The target is the exodeoxyribonuclease 7 small subunit from Leuconostoc.

Target sequence: MSETKTFEDKLQQLEGIVSELEKGDRPLETALADFQTGVGLVKELQGTLKHAEETLAKVMSDDDKLTDLELTND

Starting antibody Fv, numbered sequentially along each chain: VH: EVQLVQSGAEVKKPGESLKISCKGSGYMFTLYPIGWVRQMPGKGLEWMGYILSLFGEIRYSEKFKVQVTISADKSISTAYLQWSSLKASDTAMYYCARGVYGEGDLPIFDVWGQGTLVTVSS VL: DIVMTQTPLSLSVTPGQPASISCRSSQSLENSDGYNLLHWYLQKPGQSPQLLIYEASNRESGVPDRFSGSGSGTDFTLKISRVEAEDVGVYYCMQTIQLPLTFGQGTKVEIK

Co-folded model of the target and the binder:
């Protein structure tokens, strides 16, 4: 199973889950399972965004110094 | 830049209603809970509740559950805290804060609004 | 409800000296994965709270390395290796292991 297309795929899956829950026509057990999956995806997406924000902030702080050594240590 | 901007200070009388706001910008608003925290004059911090607007998930502290309503409007990236009938004991600073889950299942508040001072006096 | 007890409630420190703040919880803050869901905030005079340390020992981005957190279970410590004038304010611990989310009562740090 590929991990490389995870952000956009997870966001799309999450949007699909929200859309289905808003319809309100699913059995309770299915709706609860979808909600749990959705919260798990939210946690994963937050983690990905936090990592991207930290990486971007580090690169921007180093731009004026022009040092490649910090990128290798990340 | 992640920012939470709250509505301005309020001076109210007991029995009046009030709705204060917290607008998020610079991030994907619906993926992060917004929590509300009260600080009474000269006192510490008290968690009131949070909303994860993506699912409309709202959790309240029991102390505040019947006193306030938490809501959000996803289309304008805004969360709300409202009272139907203010009391003098509601005089406090109210903060909103963005939640991140980290390794747990409940939000850690990493970015805070500037606060909204609510004064309720006869 | 999990009670969070901070000691001391007030601390007066000579600039450049270390400071240490304790937070004790009424129940373990360790989750099933072994993470301690205890966080530290600083509220400087007239400002909003700011996150310093999350999950017991992780420094939030932009927080100086003179701040460190340690501890596990029910006993946690925030240390400032050399207090500076900008560190003045009230420090709070907070737990996120269970609802309601609860803060300690705060520790006021002043420069003498």
């Amino acid at each position: 199973m590929s991990e490389t297309k995870t952000f956009e795929d997870k966001l799309q899956q999450l949007e699909g889950i929200v859309s289905e829950l808003e319809k309100g026509d699913r059995p309770l057990e299915t709706a609860l399972a979808d909600f749990q999956t959705g919260v798990g995806l939210v946690k994963e997406l937050q983690g990905t965004l936090k990592h991207a924000e930290e990486t971007l902030a580090k690169v921007m702080s180093d731009d004026d110094k022009l040092t490649d050594l910090e990128l290798t240590n990340d | 830049e992640v920012q939470l901007v709250q509505s301005g200070a309020e001076v109210k009388k007991p029995g009046e209603s009030l709705k204060i706001s917290c607008k998020g910008s610079g991030y994907m608003f619906t993926l992060y809970p917004i929590g509300w925290v009260r600080q009474m004059p000269g006192k510490g911090l008290e968690w009131m509740g949070y909303i994860l607007s993506l699912f409309g998930e709202i959790r309240y502290s029991e102390k505040f559950k019947v006193q306030v309503t938490i809501s959000a409007d996803k289309s304008i990236s805004t969360a709300y805290l409202q009272w139907s009938s203010l009391k003098a004991s509601d005089t406090a600073m109210y903060y909103c804060a963005r939640g991140v889950y980290g390794e747990g299942d409940l939000p850690i508040f990493d970015v805070w609004g500037q606060g909204t001072l609510v004064t309720v006096s006869s | 409800d999990i009670v969070m007890t901070q000691t001391p409630l007030s601390l007066s420190v000579t600039p450049g000296q270390p400071a240490s703040i304790s937070c004790r919880s009424s129940q373990s803050l360790e989750n099933s994965d072994g993470y301690n869901l205890l966080h530290w905030y600083l509220q400087k005079p007239g400002q909003s709270p700011q996150l310093l340390i999350y999950e017991a020992s992780n420094r939030e981005s932009g927080v100086p390395d003179r701040f460190s957190g340690s501890g596990s279970g029910t006993d946690f410590t925030l240390k400032i290796s050399r207090v500076e004038a900008e560190d003045v304010g009230v420090y709070y611990c907070m737990q996120t292991i269970q609802l309601p989310l609860t803060f300690g009562q705060g520790t006021k740090v002043e420069i003498k």

Every structure and binding outcome here is a computational prediction, not a measured result.

The first mutant combines heavy-chain M28W, L31Q and E57V. Per the model, these replacements probably lower affinity for the target sharply. In the starting design, M28 rests against target L11 and L49, and E57 against target F35, while L31 touches target L45 and makes a backbone hydrogen bond to target Q46. The mutant cannot be placed reliably on the target. A bulky tryptophan or a polar glutamine may suit this leucine-rich patch poorly, but the effects cannot be separated. The starting design remains the template, meaning the best design so far, on which each new mutant is built.

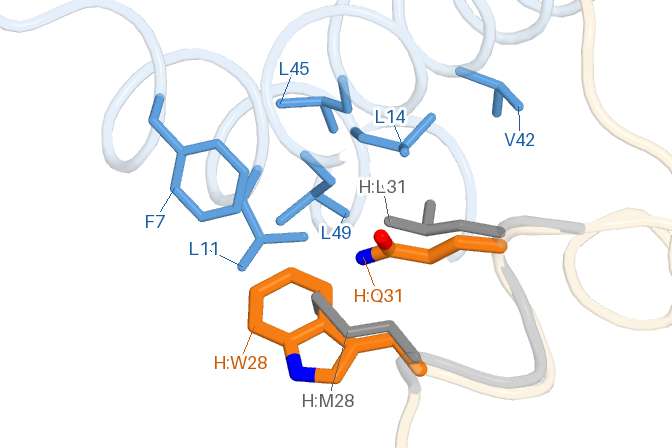
Heavy-chain L31Q and M28W are overlaid on the template's pose near target L11, L45 and L49, with old side chains gray, new ones orange and target residues blue. Dashes in these pictures mark polar contacts in a single prediction; the text counts only contacts that most of the models share.

Under heavy-chain L31I, Y32R and Y101K, predicted affinity goes down steeply. The template's Y32 lies against target Q46 and L49, and its Y101 against target V42, K43 and Q46. No dependable complex emerges for the mutant. Trading aromatic rings for positive charges near target K43 and K50 plausibly hurts, though the differently branched isoleucine may contribute too.

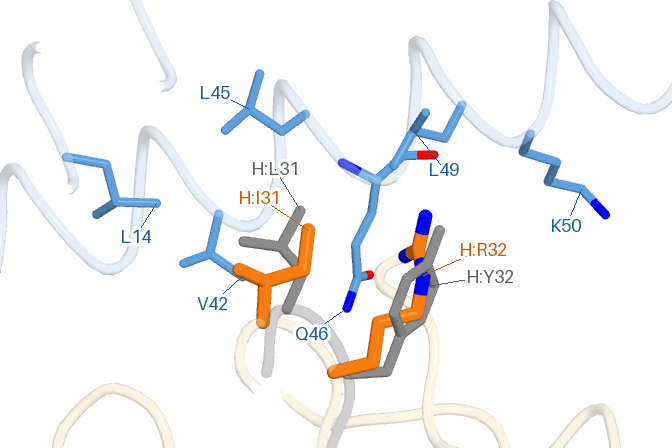
Heavy-chain L31I and Y32R are overlaid on the template's pose near target L45, Q46, L49 and K50.

All told, the heavy-chain L31R mutant is predicted to bind the target far more weakly. Its binding geometry is uncertain, but here a single replacement is responsible. L31 faces a nonpolar patch around target L45, where a long, charged arginine would probably have to shed water with little compensation.

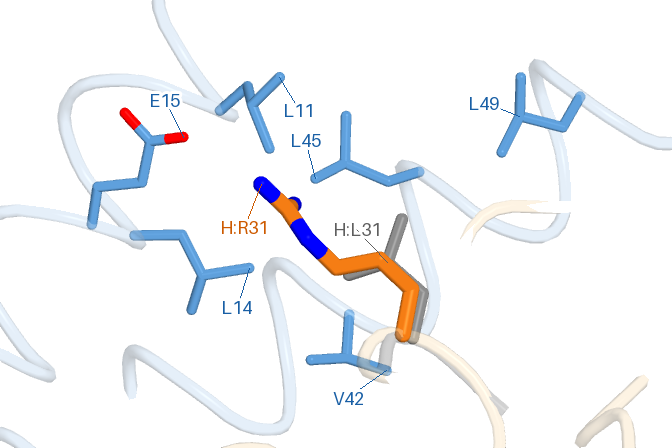
Heavy-chain L31R is overlaid on the template's pose among target L14, V42, L45 and L49.

When heavy-chain L54V, E57D and Y101F are introduced, the modelled complex is tighter. The smaller V54 keeps target L14 but gives up V18, and D57 stays against target F35. F101 preserves the tyrosine's packing and its backbone hydrogen bond to target Q46, so the hydroxyl appears dispensable. Elsewhere, heavy-chain F55 gains contact with target V42, and heavy-chain R98 forms a salt bridge with target E53. The trimmed side chains may let the loops settle better, although none earns individual credit. This mutant becomes the template.

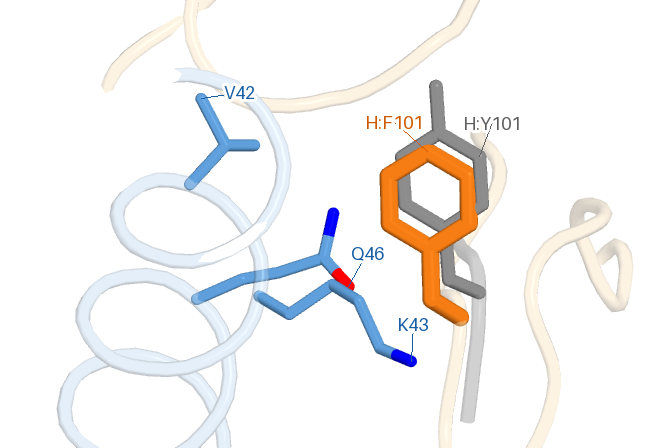
Heavy-chain Y101F is shown with target V42, K43 and Q46.

Following heavy-chain L31D and F101R, computed affinity decreases greatly relative to the new template. Both original residues combine nonpolar packing with a backbone hydrogen bond to target Q46. The model finds no convincing placement for the mutant, perhaps because both replacements put charge where the target offers hydrocarbon surface.

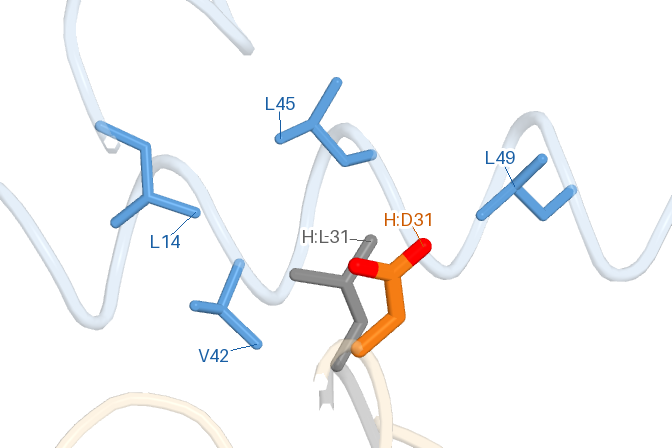
Heavy-chain L31D is overlaid on the template's pose beside target L14, V42, L45 and L49.

According to the model, heavy-chain L31E alone probably lowers affinity by a wide margin. Where leucine sat against target L45, no trustworthy arrangement remains to inspect. Since glutamate and arginine both fare badly, the likely problem is charge of either sign in a hydrophobic site.

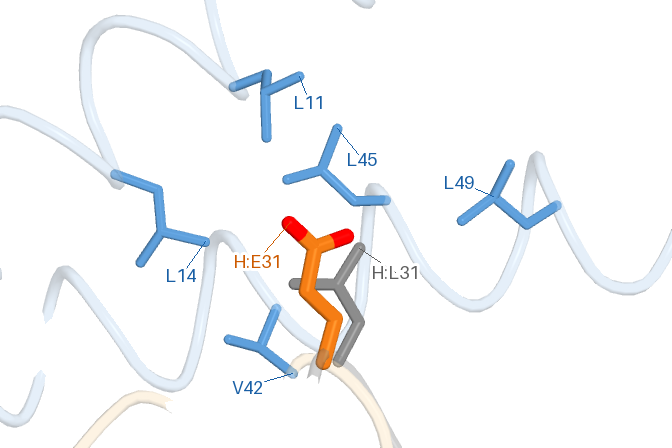
Heavy-chain L31E is overlaid on the template's pose near target L11, L14, L45 and L49.

Under heavy-chain G104D, predicted affinity holds about steady. The glycine makes a backbone hydrogen bond to target K43, whereas the aspartate only grazes that lysine. Placing an acid near a base does not guarantee a salt bridge, and the template keeps its glycine.

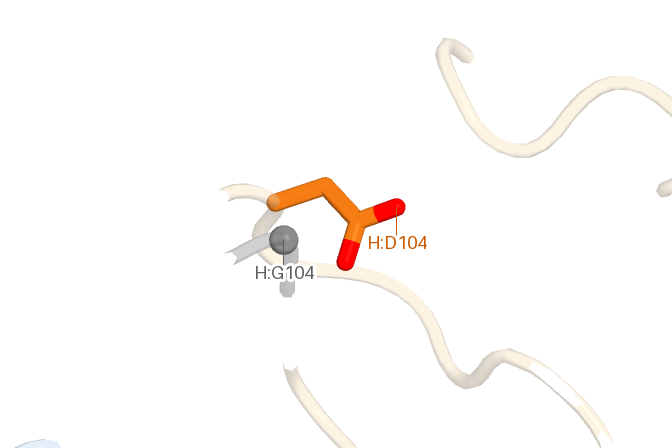
Heavy-chain G104D is shown with no target residue near enough to draw.

On balance, the heavy-chain Y32A mutant is expected to bind much as the template does. Alanine gives up the ring's packing against target Q46 and L49, retaining only a faint touch on Q46. A visible contact can thus apparently contribute little net binding energy. The replacement is not carried forward.

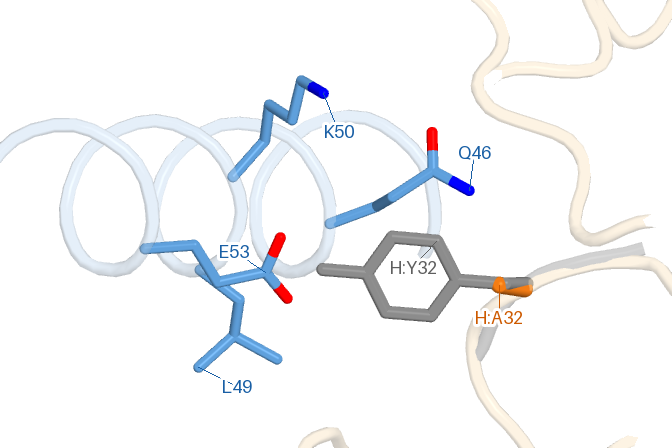
Heavy-chain Y32A is shown with target Q46, L49, K50 and E53.

When heavy-chain D110Y is introduced, the computed complex is much weaker. The aspartate forms a salt bridge with target K50, despite lying near the like-charged target E53; the tyrosine makes no lasting contact. Light-chain E60 also loses its bridge to K50, and heavy-chain M28 leaves target L11, although heavy-chain R98 escapes its unfavorable closeness to K50. Such scattered changes suggest that the large ring disturbs the loop or the binder's seating, beyond removing a charge pair.

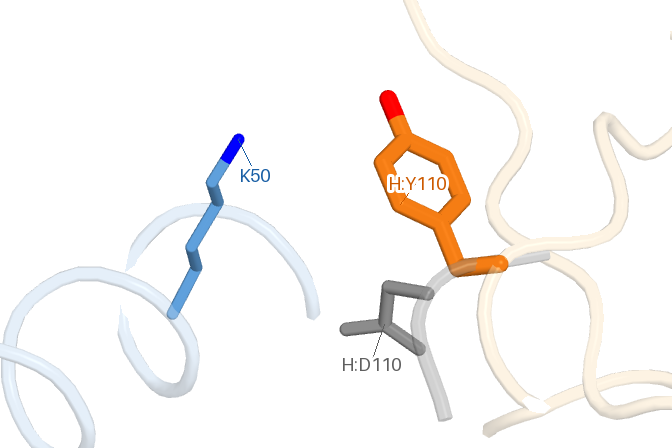
Heavy-chain D110Y is shown beside target K50.

Following heavy-chain V54W and F55L together with light-chain S61D, predicted affinity falls far below the template's. W54 spreads from target L14 onto V18, G38, V39 and V42, all previously covered by heavy-chain F55, while L55 retains only target V18, L21 and F35. Light-chain D61 bridges to target K50 but brings negative charge near target E54, which the serine merely brushed. Heavy-chain L52 gains target F35, yet heavy-chain M28 loses target L11, and heavy-chain R98 parts from target E53 and K50. The tryptophan may be displacing its neighbors, though this mutant cannot establish that.

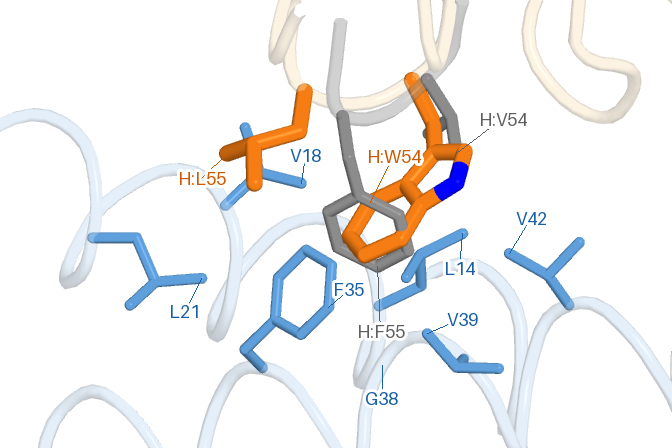
Heavy-chain V54W and F55L are shown with target L14, V18, L21, F35 and V42.

Per the model, light-chain E60A probably leaves affinity about unchanged. Alanine removes both a salt bridge with target K50 and a likely repulsion from target E54. Light-chain Y54 now hydrogen-bonds to K50, while heavy-chain D110 loses its bridge to that lysine, and heavy-chain R98 loses both its bridge to target E53 and its proximity to K50. Gains and losses may cancel, or these charge pairs may be worth little. The template stands.

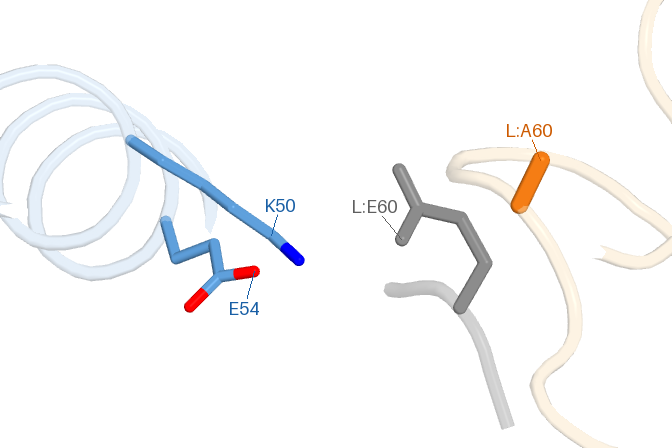
Light-chain E60A is shown with target K50 and E54.

Under heavy-chain L31P and G102K, modelled affinity drops heavily. In the template, L31 engages target L45 and Q46, and G102 lightly touches target K43; the mutant has no reliable bound structure. Proline could distort the backbone that bonds to Q46, and lysine could be repelled by K43, so either may be at fault.

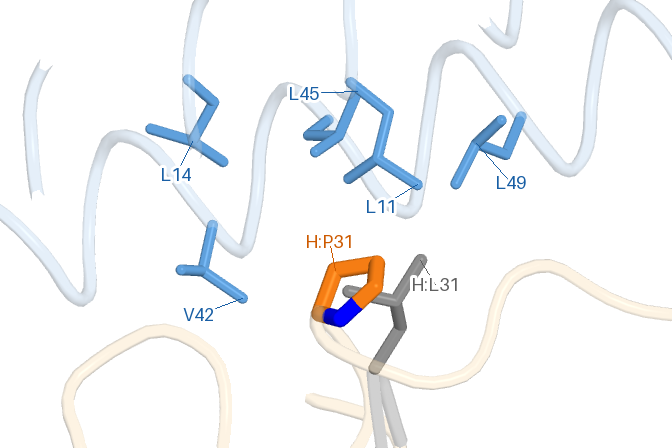
Heavy-chain L31P is shown with target L11, L14, V42, L45 and L49.

All told, the heavy-chain E103S mutant is predicted to bind more strongly. The glutamate only skims target K43, and the serine has no persistent partner. Elsewhere, heavy-chain framework residue K74 recovers a salt bridge with target E22 that the starting design also had. The local contacts do not explain the gain, which may be an indirect effect of loop shape or charge. E103S joins the template.

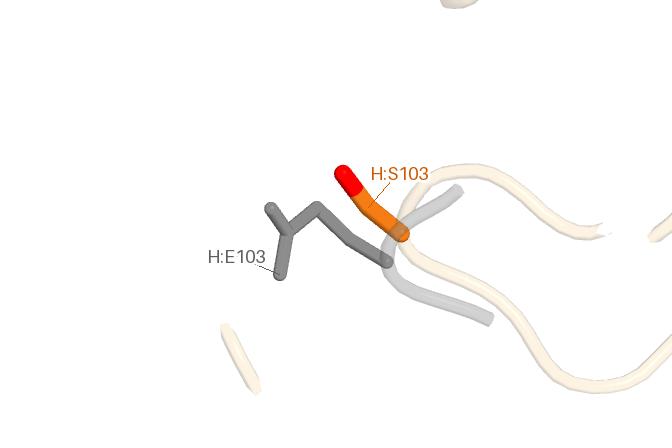
Heavy-chain E103S is shown with no target residue within drawing distance.

With heavy-chain V54I and light-chain E30L introduced, the modelled complex is about as tight as before. In the current template, V54 sits only loosely against target L14, V18 and V42, and isoleucine makes fuller contact with L14 and V18. Light-chain position 30 has no steady contact in either form. The extra packing brings no evident net benefit, and neither replacement is kept.

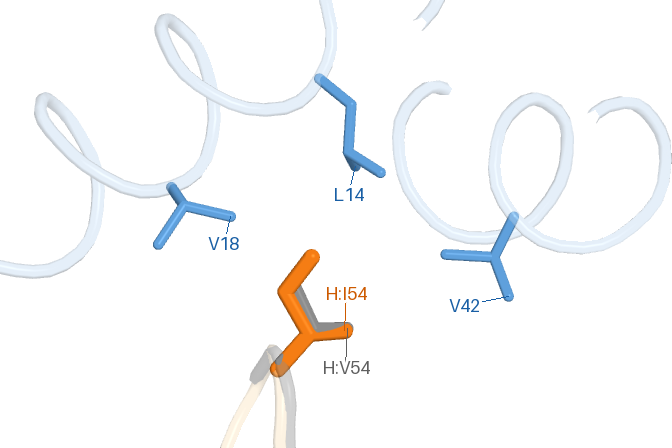
Heavy-chain V54I is shown with target L14, V18 and V42.

Following heavy-chain L31Y and G99Q, expected affinity decreases sharply from the template's. Both original residues adjoin target Q46, L31 through its backbone hydrogen bond and G99 through a glancing contact. The mutant's position on the target is unresolved, but two larger side chains could well crowd this region.

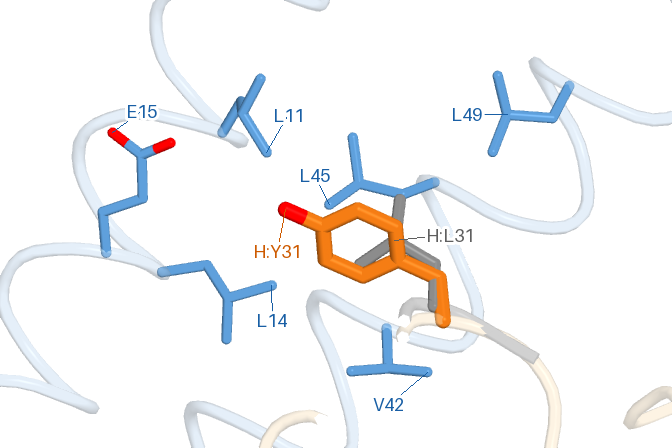
Heavy-chain L31Y is overlaid on the template's pose near target L14, E15, V42, L45 and L49.

The model indicates that heavy-chain G104E probably lowers affinity. Like aspartate earlier, glutamate exchanges the backbone hydrogen bond to target K43 for a marginal contact. Heavy-chain F101 gains packing against target V42, but heavy-chain V100 loses target Q46, and heavy-chain K74 loses target E22. Since aspartate was tolerated, albeit on an earlier template, these wider shifts may matter more than the lost hydrogen bond. Glycine stays.

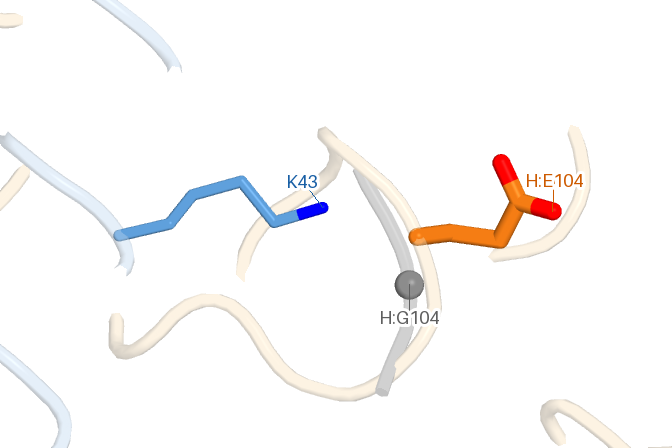
Heavy-chain G104E is shown beside target K43.

Under heavy-chain F55L and R59K, predicted affinity goes up. The phenylalanine spans target L14, V18, L21, F35, G38, V39 and V42, whereas leucine confines itself to F35, G38 and V39. Neither residue at position 59 holds a contact with the target, and light-chain E60 is no longer close to the like-charged target E54. Leucine may fit more comfortably beside the small heavy-chain V54 than beside the earlier tryptophan, but the contacts do not settle which replacement helps. Both enter the template.

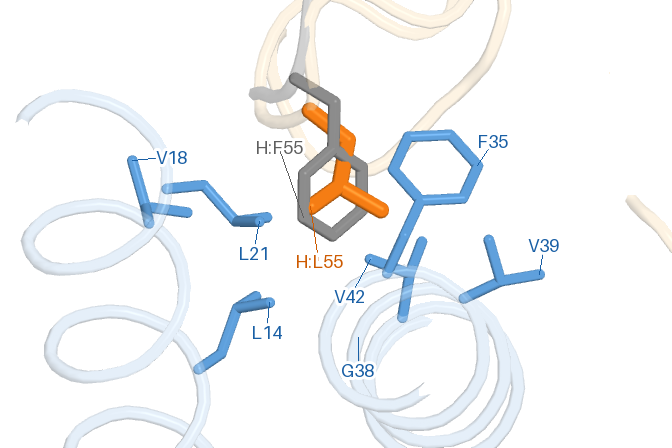
Heavy-chain F55L is shown with target L14, V18, L21, F35, G38, V39 and V42.

This last template is the best design overall, predicted to bind far more strongly than the start. It carries heavy-chain L54V, F55L, E57D, R59K, Y101F and E103S, with the light chain unchanged.

Final design: VH: EVQLVQSGAEVKKPGESLKISCKGSGYMFTLYPIGWVRQMPGKGLEWMGYILSVLGDIKYSEKFKVQVTISADKSISTAYLQWSSLKASDTAMYYCARGVFGSGDLPIFDVWGQGTLVTVSS VL: DIVMTQTPLSLSVTPGQPASISCRSSQSLENSDGYNLLHWYLQKPGQSPQLLIYEASNRESGVPDRFSGSGSGTDFTLKISRVEAEDVGVYYCMQTIQLPLTFGQGTKVEIK

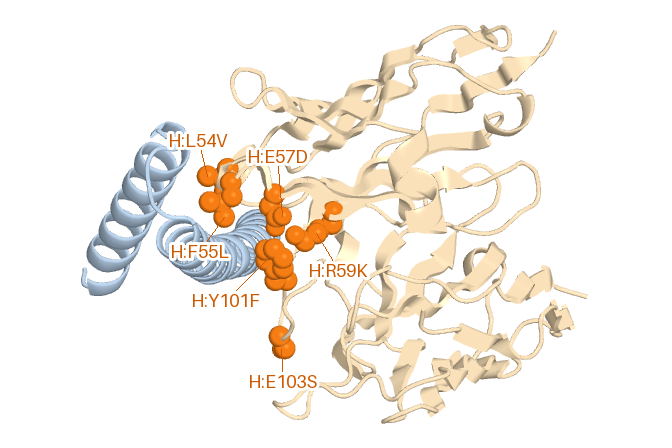
The whole final complex is shown with the target pale blue, the binder pale orange and side chains that differ from the start as orange spheres.

The predictions favor a binder whose heavy-chain loops lay moderately sized nonpolar side chains along the target's helices. Heavy-chain position 31 is best left as leucine, against target L45: arginine or glutamate alone is very costly, and every combination that changes it also fares badly. Beside it, heavy-chain M28 covers target L11 and L49. Heavy-chain L52, V54, L55 and D57 cover the patch around target L14, F35, V39 and V42, where the favored set is compact and the combination containing tryptophan does poorly.

Target Q46 anchors backbone hydrogen bonds with heavy-chain L31, G99 and F101. The predictions favor an aromatic ring at 101, although lysine and arginine appear there only alongside other replacements. Target K43 is met by heavy-chain G104 and D105; serine is preferred to glutamate at 103, and an added acid at 104 brings no benefit.

Near target K50 and E53, heavy-chain D110 and R98 supply complementary charges, and tyrosine at 110 is to be avoided, while heavy-chain Y32 and light-chain E60 each tolerate alanine. Overall, the predictions favor keeping charge out of the leucine-rich patch and preserving loop fit over simply adding bulk or contacts.